The target is the bacterial small ribosomal subunit protein uS17.

Target sequence: MRRRKTGKVTSDKPDKTVVVRITNYTKHPLYKKYIRKRTSVYAHDEKNEYKPGDKVLIEETRPLSKLKRWRVIRRVK

Starting minibinder sequence: DELEERVLSLYNYFEGEPAEDLINMLLNLLESEEKRGIVVRVIEIVKKYAGKKFSKKEQKEKFKEFVKAVREEGAPEDMAEVLAELMIDVLNQ

This is the structural model for those sequences.
């Protein structure tokens, strides 16, 4: 199953690409406790339709480039 | 996926970082079939209490209640505590 996340678009400067800030919860291997981490990912935006501030649902995909491994599905709210 | 849409619909009730944090935790749990019961229970709880304000004393009691509820669905203690904290955070808006 491909992972899905929600996050906020922080940049649309790359063509057909948005930068999305997301939150991940991962279990720390040493402490065995969940840790909140915020990271940014590149997501594909074929129509250049998403703008900074938009909240979006993104889906993990096959690499579209070296750094782009996500695509935008739609706005969420 | 119908359950995924139910998770995303929580944006109709809650907003900001607390909502994003809870929703992303729930989306992560949906990667595992055996954890879908936990997701359903969390959705039920936050919709039940949406719009209700808790005193500081009530929040402590609800935290314990929420930990117990998600543990009944099979959540490990550390996961249950994170979920309970996230639930309190969204309800405290």
């Amino acid at each position: 199953m491909r992972r899905r996340k929600t996050g906020k678009v922080t940049s649309d400067k790359p063509d057909k690409t948005v930068v999305v800030r997301i939150t991940n919860y991962t279990k720390h291997p040493l402490y065995k406790k969940y840790i909140r981490k915020r990271t940014s990912v590149y997501a594909h935006d074929e129509k250049n339709e998403y703008k900074p501030g938009d909240k979006v649902l993104i889906e993990e995909t096959r690499p579209l480039s070296k750094l782009k491994r996500w695509r935008v599905i739609r706005r969420v709210k | 996926d119908e359950l995924e849409e139910r998770v995303l619909s929580l944006y109709n009730y809650f907003e900001g970082e607390p909502a994003e944090d809870l929703i992303n935790m729930l989306l992560n749990l949906l990667e595992s079939e055996e954890k879908r019961g936990i997701v359903v229970r969390v959705i039920e709880i936050v919709k039940k209490y949406a719009g209700k304000k808790f005193s500081k004393k009530e929040q402590k009691e609800k935290f314990k209640e929420f930990v117990k509820a998600v543990r009944e669905e099979g959540a490990p203690e550390d996961m249950a505590e994170v979920l309970a904290e996230l639930m309190i955070d969204v309800l405290n808006q």

All structures and outcomes here come from computation, not from measurement.

What happens with glutamate in place of the binder's Asp1, which has no steady target contact, and glycine in place of its Leu8, which rests against target Leu57?

The variant ranks far worse than the starting design and has no reliable bound pose. Glycine removes a hydrophobic side chain and tends to loosen helices, so it is the likelier cause, though the two edits are not separated.

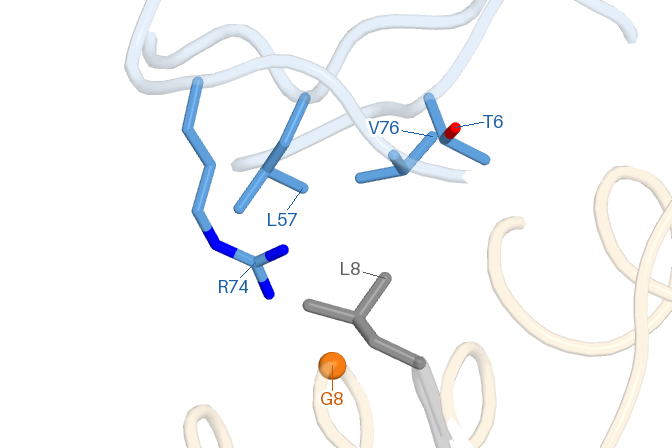
Glycine in place of Leu8, near target Thr6, Leu57, Arg74 and Val76, with the old side chain gray, the new residue orange and target residues blue. Dashes in these pictures mark polar contacts in a single prediction; some don't hold up in repeat predictions, and the text doesn't count them.

Binder Glu17 lies against target Arg38 and forms a salt bridge with it, while binder Glu20 skims the target around Gly7 and Thr23. What comes of aspartate in place of Glu17 and glycine in place of Glu20?

The pair is predicted to be harmless but no better, and is not kept. Asp17 only grazes target Arg38, and Gly20 target Thr6. New contacts elsewhere, including hydrogen bonds to target Lys5 and the Thr23 backbone, may offset the lost salt bridge.

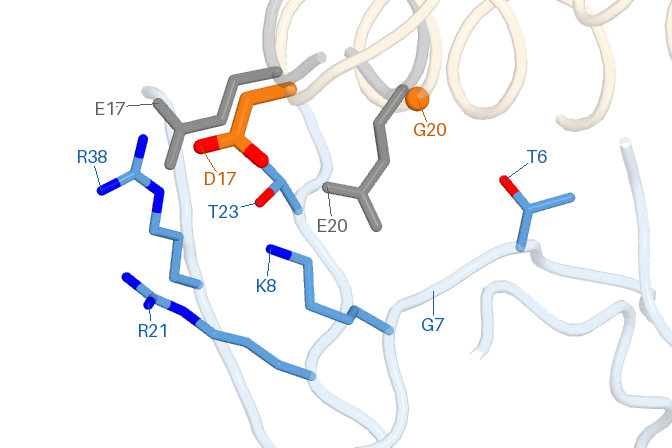
Glycine in place of Glu20 and aspartate in place of Glu17, with target Thr6, Gly7, Thr23 and Arg38.

Binder Glu4 forms a salt bridge with target Arg4, and binder Asp78 forms one with target Lys27 while touching Tyr34. How does the design fare with glutamine in place of Glu4 and glutamate in place of Asp78?

It ranks worse, and its placement on the target is uncertain. Removing one charge and moving another outward may weaken both pairings.

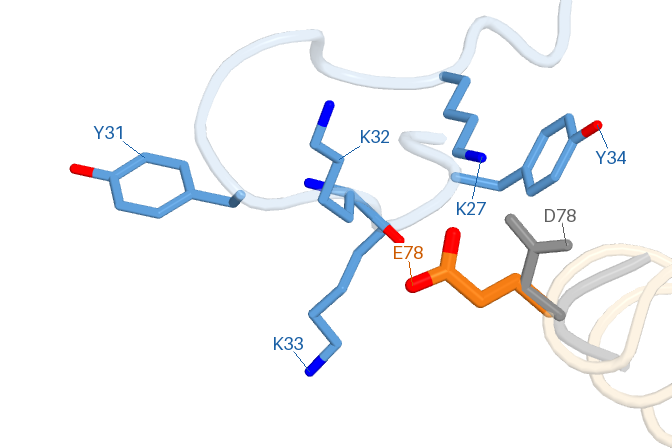
Glutamate in place of Asp78, with target Lys27, Lys32 and Tyr34.

What about threonine in place of Asp78, the partner of target Lys27 and Tyr34, with valine in place of Leu30, which just brushes target Met1?

This is a predicted loss, with no dependable pose. Threonine cannot form the salt bridge, which may matter, but valine is also a poorer helix former than leucine.

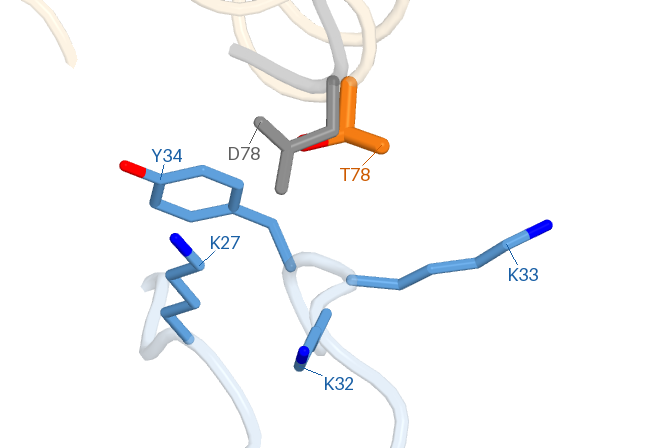
Threonine in place of Asp78, beside target Lys27 and Tyr34.

Binder Asn24 hydrogen-bonds to the backbone and side chain of target Thr6, and binder Leu27 leans on target Lys5. What follows from tyrosine in place of Asn24 and phenylalanine in place of Leu27?

The edits are predicted to be harmful, and no clear binding arrangement emerges. Two aromatic rings may be too bulky where the second helix meets this target strand, and tyrosine cannot copy the amide's hydrogen bonding.

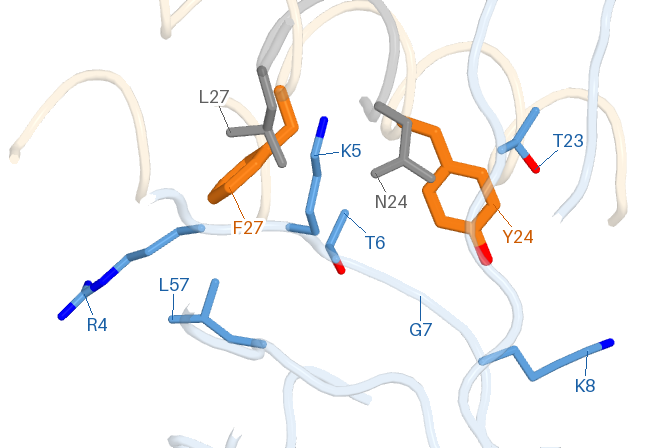
Tyrosine in place of Asn24 and phenylalanine in place of Leu27, with target Lys5, Thr6 and Thr23.

Binder Glu5 pairs with target Arg74, and binder Tyr11 hydrogen-bonds to target Thr6 while lying against Thr6, Val76 and Lys77. What is the effect of aspartate in place of Glu5 and phenylalanine in place of Tyr11?

The variant ranks worse and cannot be placed with confidence. Both edits are conservative, which suggests that the acid's reach, the tyrosine's hydroxyl or both are useful.

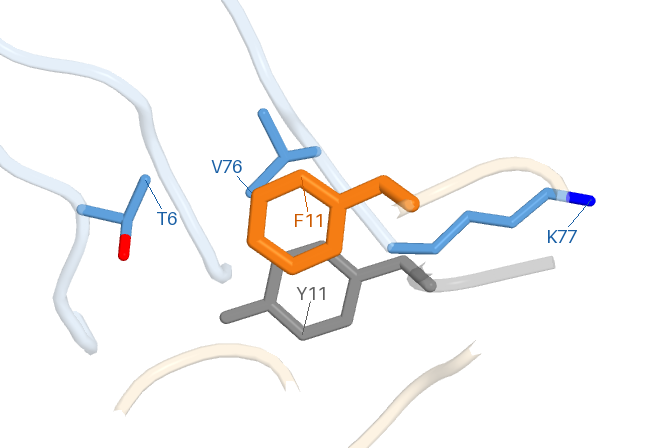
Phenylalanine in place of Tyr11, with target Thr6, Val76 and Lys77.

Binder Ile23 scarcely reaches target Thr6, while binder Val82 sits against target Tyr25 and Tyr34. How do histidine in place of Ile23 and tryptophan in place of Val82 affect the design?

They bring a large predicted loss and leave the pose unresolved. Tryptophan may crowd the two tyrosines, and the more polar histidine may disturb the binder's own packing.

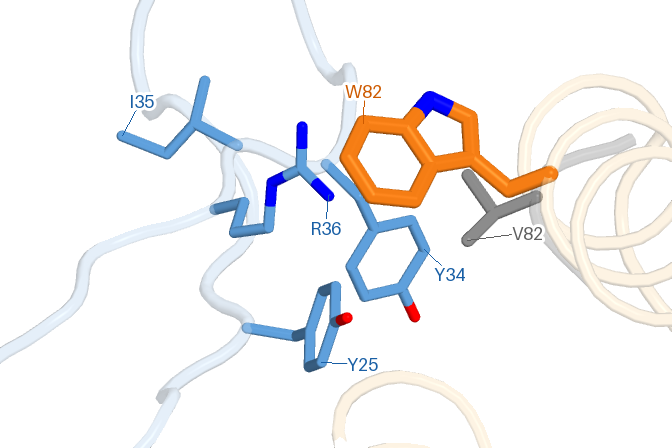
Tryptophan in place of Val82, with target Tyr25, Tyr34 and Arg36.

What if the binder has glutamine in place of Tyr11, which contacts target Thr6, Val76 and Lys77, and tryptophan in place of Asp78, which contacts target Lys27 and Tyr34?

The combination is predicted to be very damaging, and gives no trustworthy complex. Losing an aromatic ring at one site and a charge at another probably weakens separate parts of the interface.

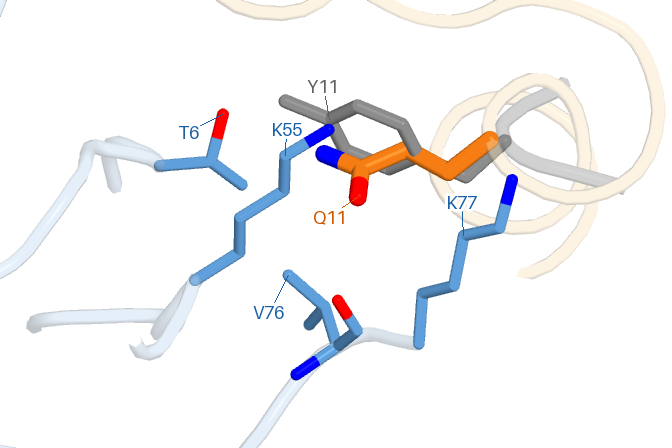
Glutamine in place of Tyr11, with target Thr6, Lys55, Val76 and Lys77.

Binder Glu20 makes only glancing contact with target Thr6, Gly7, Lys8, Arg21, Thr23 and Arg38. What does isoleucine in place of Glu20 do?

It is predicted to be helpful, and this variant replaces the starting design as the best design so far. Ile20 settles onto target Gly7, where the lack of a side chain plausibly leaves room for a nonpolar group to cover the strand. Other contacts shift too: binder Leu8 gains target Val76 and binder Tyr11 gains target Lys55, while a hydrogen bond to target Thr6 and some packing on target Tyr25 are lost.

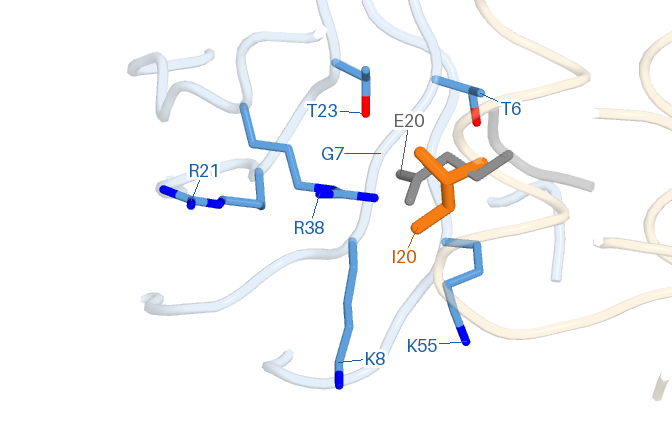
Isoleucine in place of Glu20, with target Thr6, Gly7, Lys8 and Thr23.

Binder Leu27 now touches target Lys5 and Thr6, and binder Glu31 lies along target Arg3. What results from proline in place of Leu27 and aspartate in place of Glu31?

The variant ranks far worse than the best design so far, without a reliable pose. Proline lacks the backbone hydrogen that a helix needs and probably distorts the second helix, though the shorter acid may contribute.

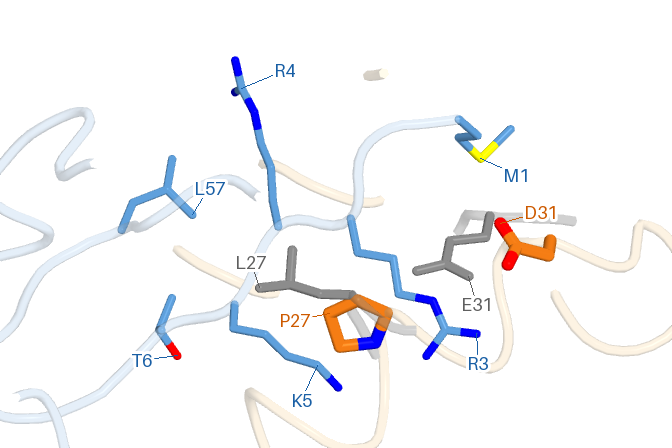
Proline in place of Leu27 and aspartate in place of Glu31, with target Arg3, Lys5 and Thr6.

Binder Met25 nestles against target Tyr25 and Tyr34. How does serine in place of Met25 compare?

This single edit is a large predicted loss. Ser25 hardly reaches target Tyr25 and no longer meets Tyr34, and binder Tyr11 loses its hold on target Lys77. The two rings appear to need a longer, nonpolar partner here.

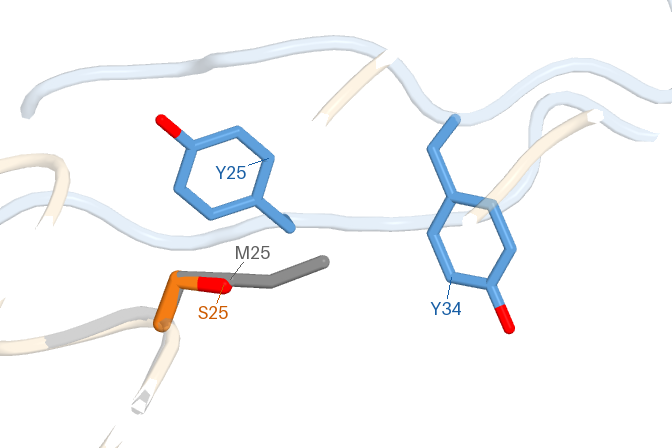
Serine in place of Met25, with target Tyr25 and Tyr34.

What happens with tryptophan in place of the binder's Glu4, the salt-bridge partner of target Arg4?

The design ranks far worse. Trp4 lies against target Arg4 and Leu57, but that packing apparently cannot make up for the lost charge pair.

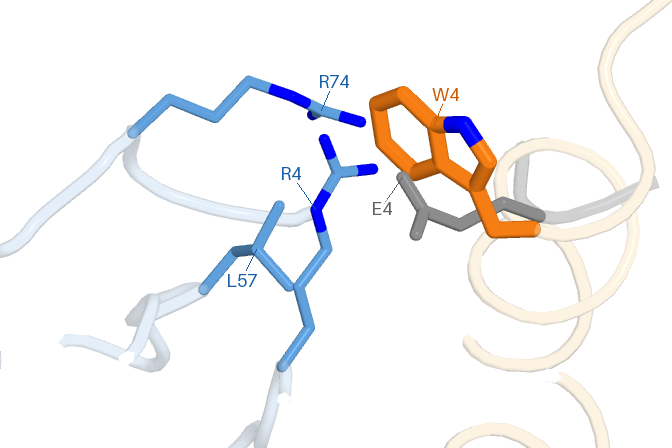
Tryptophan in place of Glu4, with target Arg4, Leu57 and Arg74.

Neither Asn28 nor Glu77 of the binder keeps steady contact with the target. What comes of serine in place of Asn28 and arginine in place of Glu77?

The pair is predicted to be advantageous, and both edits are carried forward. Ser28 only brushes target Lys5 and Arg77 makes no lasting contact, so the contacts do not explain the gain.

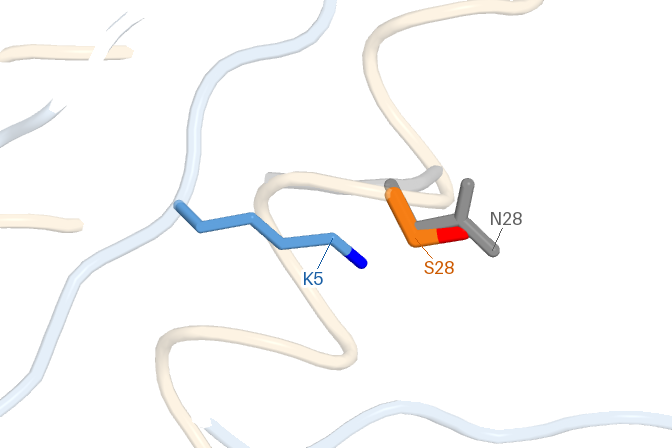
Serine in place of Asn28, with target Lys5.

Binder Asp21 hydrogen-bonds with target Thr23 and Tyr25 and forms salt bridges with Arg36 and Arg38, while binder Val82 touches target Tyr34. How does the design fare with alanine in place of both Asp21 and Val82?

The result is a large predicted gain, making this the best design so far. Ala21 sits on target Thr23, and Ala82 meets both target Tyr25 and Tyr34. Binder Glu17 and Ile20 also gain contact with target Thr23, although binder Glu31 leaves target Arg3. Smaller side chains may let the helices seat more closely, outweighing the lost salt bridges, but neither edit can be credited alone.

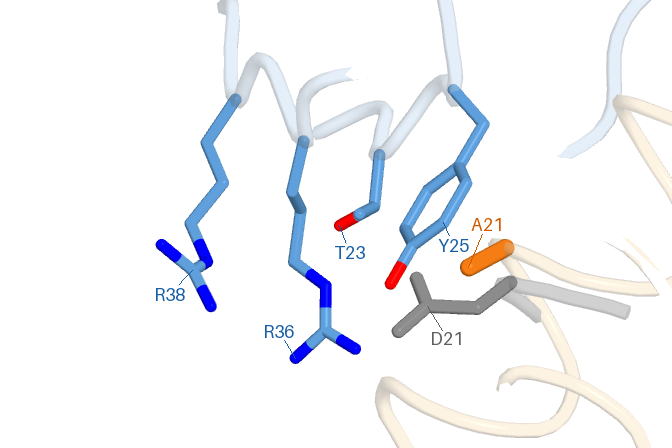
Alanine in place of Asp21, with target Thr23, Tyr25, Arg36 and Arg38.

Binder Tyr11 now engages target Thr6, Lys55, Val76 and Lys77, and binder Glu85 touches and hydrogen-bonds to target Tyr25. What follows from serine in place of Tyr11 and valine in place of Glu85?

Together they are predicted to be very harmful. Ser11 has just a hydrogen bond to the backbone of target Lys77, and Val85 only grazes target Tyr25. Lost packing and hydrogen bonds at both sites are the likely cause.

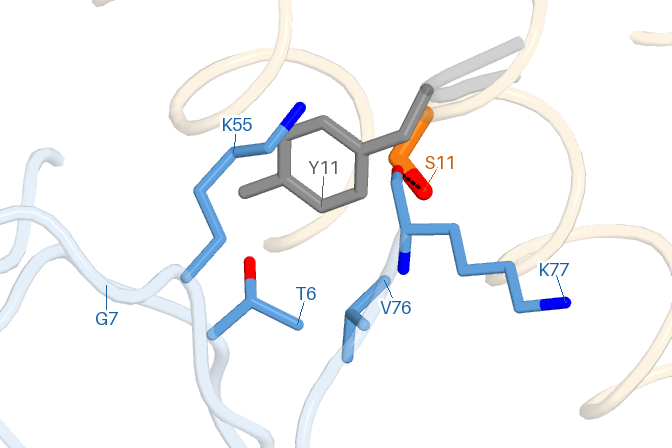
Serine in place of Tyr11, with target Thr6, Lys55, Val76 and Lys77.

What is the effect of threonine in place of Val42, a residue of the binder's third helix with no steady target contact?

The edit is predicted to be tolerated, ranking about the same, and is not adopted. Thr42 also stays off the interface, and its similar shape probably preserves the fold.

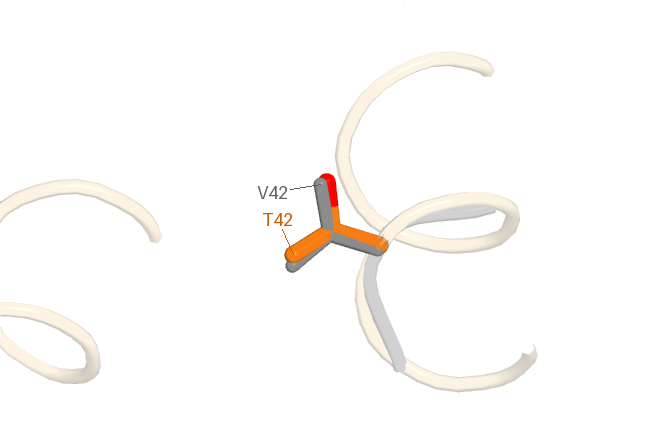
Threonine in place of Val42, with no target residue near enough to show.

Binder Asn24 lies against target Lys5 and Thr6 and hydrogen-bonds to the backbone of Thr6 and Thr23, while binder Leu86 rests on target Tyr25. What about glutamate in place of Asn24 and phenylalanine in place of Leu86?

This variant ranks far worse, and its pose is uncertain. Glutamate's charged side chain cannot donate hydrogen bonds as the amide does, and phenylalanine may crowd the tyrosine, so either could be responsible.

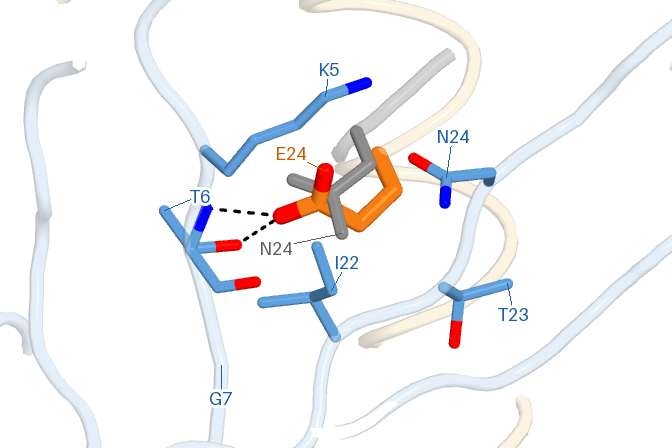
Glutamate in place of binder Asn24, with target Lys5, Thr6 and Thr23.

Binder Ser32, in a loop, and Ile88, in the fifth helix, have no regular partner on the target. What do arginine in place of Ser32 and valine in place of Ile88 do?

They are predicted to be harmless but bring no gain, and are left behind. Neither new residue engages the target, which probably explains the unchanged ranking.

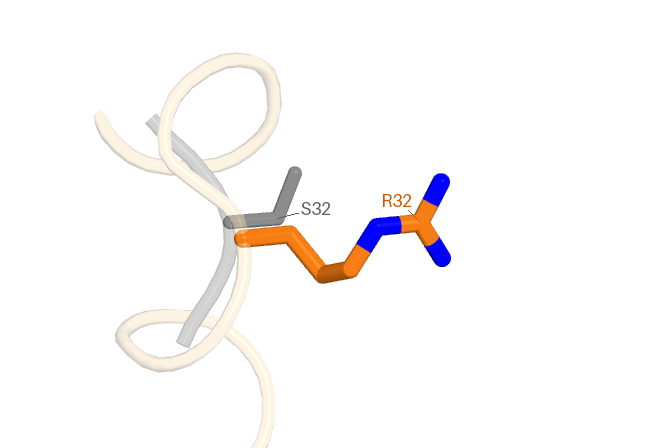
Arginine in place of Ser32, with no target residue close enough to draw.

Binder Ala82 fits against target Tyr25 and Tyr34, and binder Asp89 forms a salt bridge with target Arg36. What results from glycine in place of Ala82 and alanine in place of Asp89?

The outcome is a predicted loss, so neither edit is kept. Both new residues retain only faint contact with those partners. The missing methyl group, a more flexible helix and the lost charge pair could each play a part.

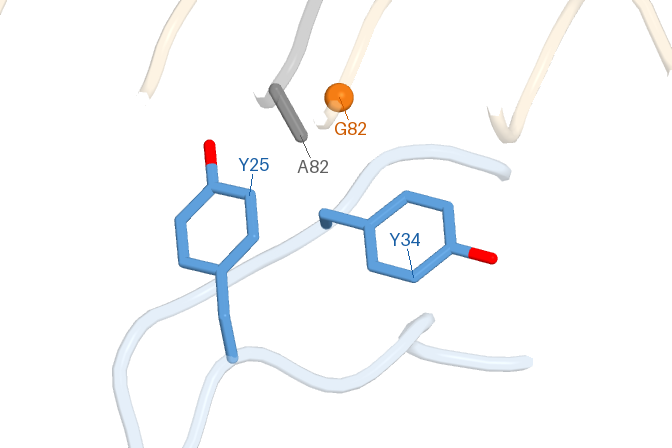
Glycine in place of Ala82, with target Tyr25 and Tyr34.

The best design overall has isoleucine in place of Glu20, alanine in place of Asp21, serine in place of Asn28, arginine in place of Glu77 and alanine in place of Val82. It ranks far better than the starting design, and its interface is predicted with confidence.

Final sequence: DELEERVLSLYNYFEGEPAIALINMLLSLLESEEKRGIVVRVIEIVKKYAGKKFSKKEQKEKFKEFVKAVREEGAPRDMAEALAELMIDVLNQ

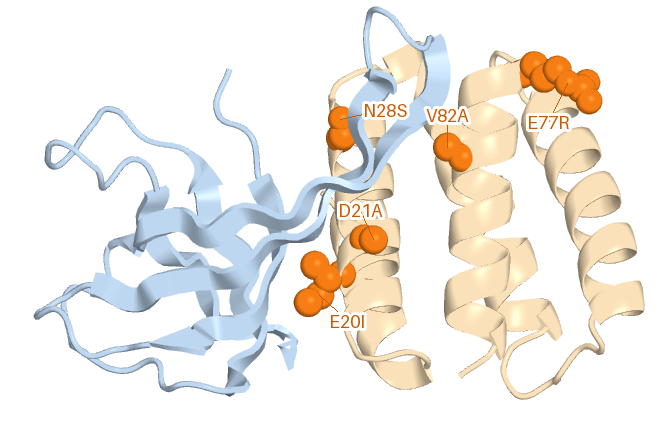
The whole final complex, with the target pale blue, the binder pale orange and the side chains that differ from the start as orange spheres.

The predictions favor a binder whose helices lie close against the target's strands, with nonpolar side chains sized to fit. Isoleucine at binder position 20 covers target Gly7, and methionine at 25 reaches target Tyr34. Alanines at 21 and 82, favored as a pair, meet target Thr23 and the two tyrosines, Tyr25 and Tyr34, against which binder Leu86 and Met79 also rest. Binder Leu8 and Leu27 add packing on target Leu57 and Lys5, respectively. Binder Tyr11 offers both a ring and a hydroxyl to target Thr6, and binder Asn24 offers an amide to the target's backbone.

Around these contacts, the predictions favor keeping acids opposite the target's basic residues: binder Glu4, Glu5, Glu17, Asp78 and Asp89 pair with target Arg4, Arg74, Arg38, Lys27 and Arg36, respectively. Only Glu4 is tested alone, and not every salt bridge is needed, since the best design does without those of binder Asp21.

The clearest things to avoid are a small polar residue at binder position 25 and a bulky aromatic at 4. Paired edits also argue, less directly, against glycine at 8 or 82, proline at 27, tryptophan at 82, and replacing the binder's Tyr11, Asn24 or Asp78.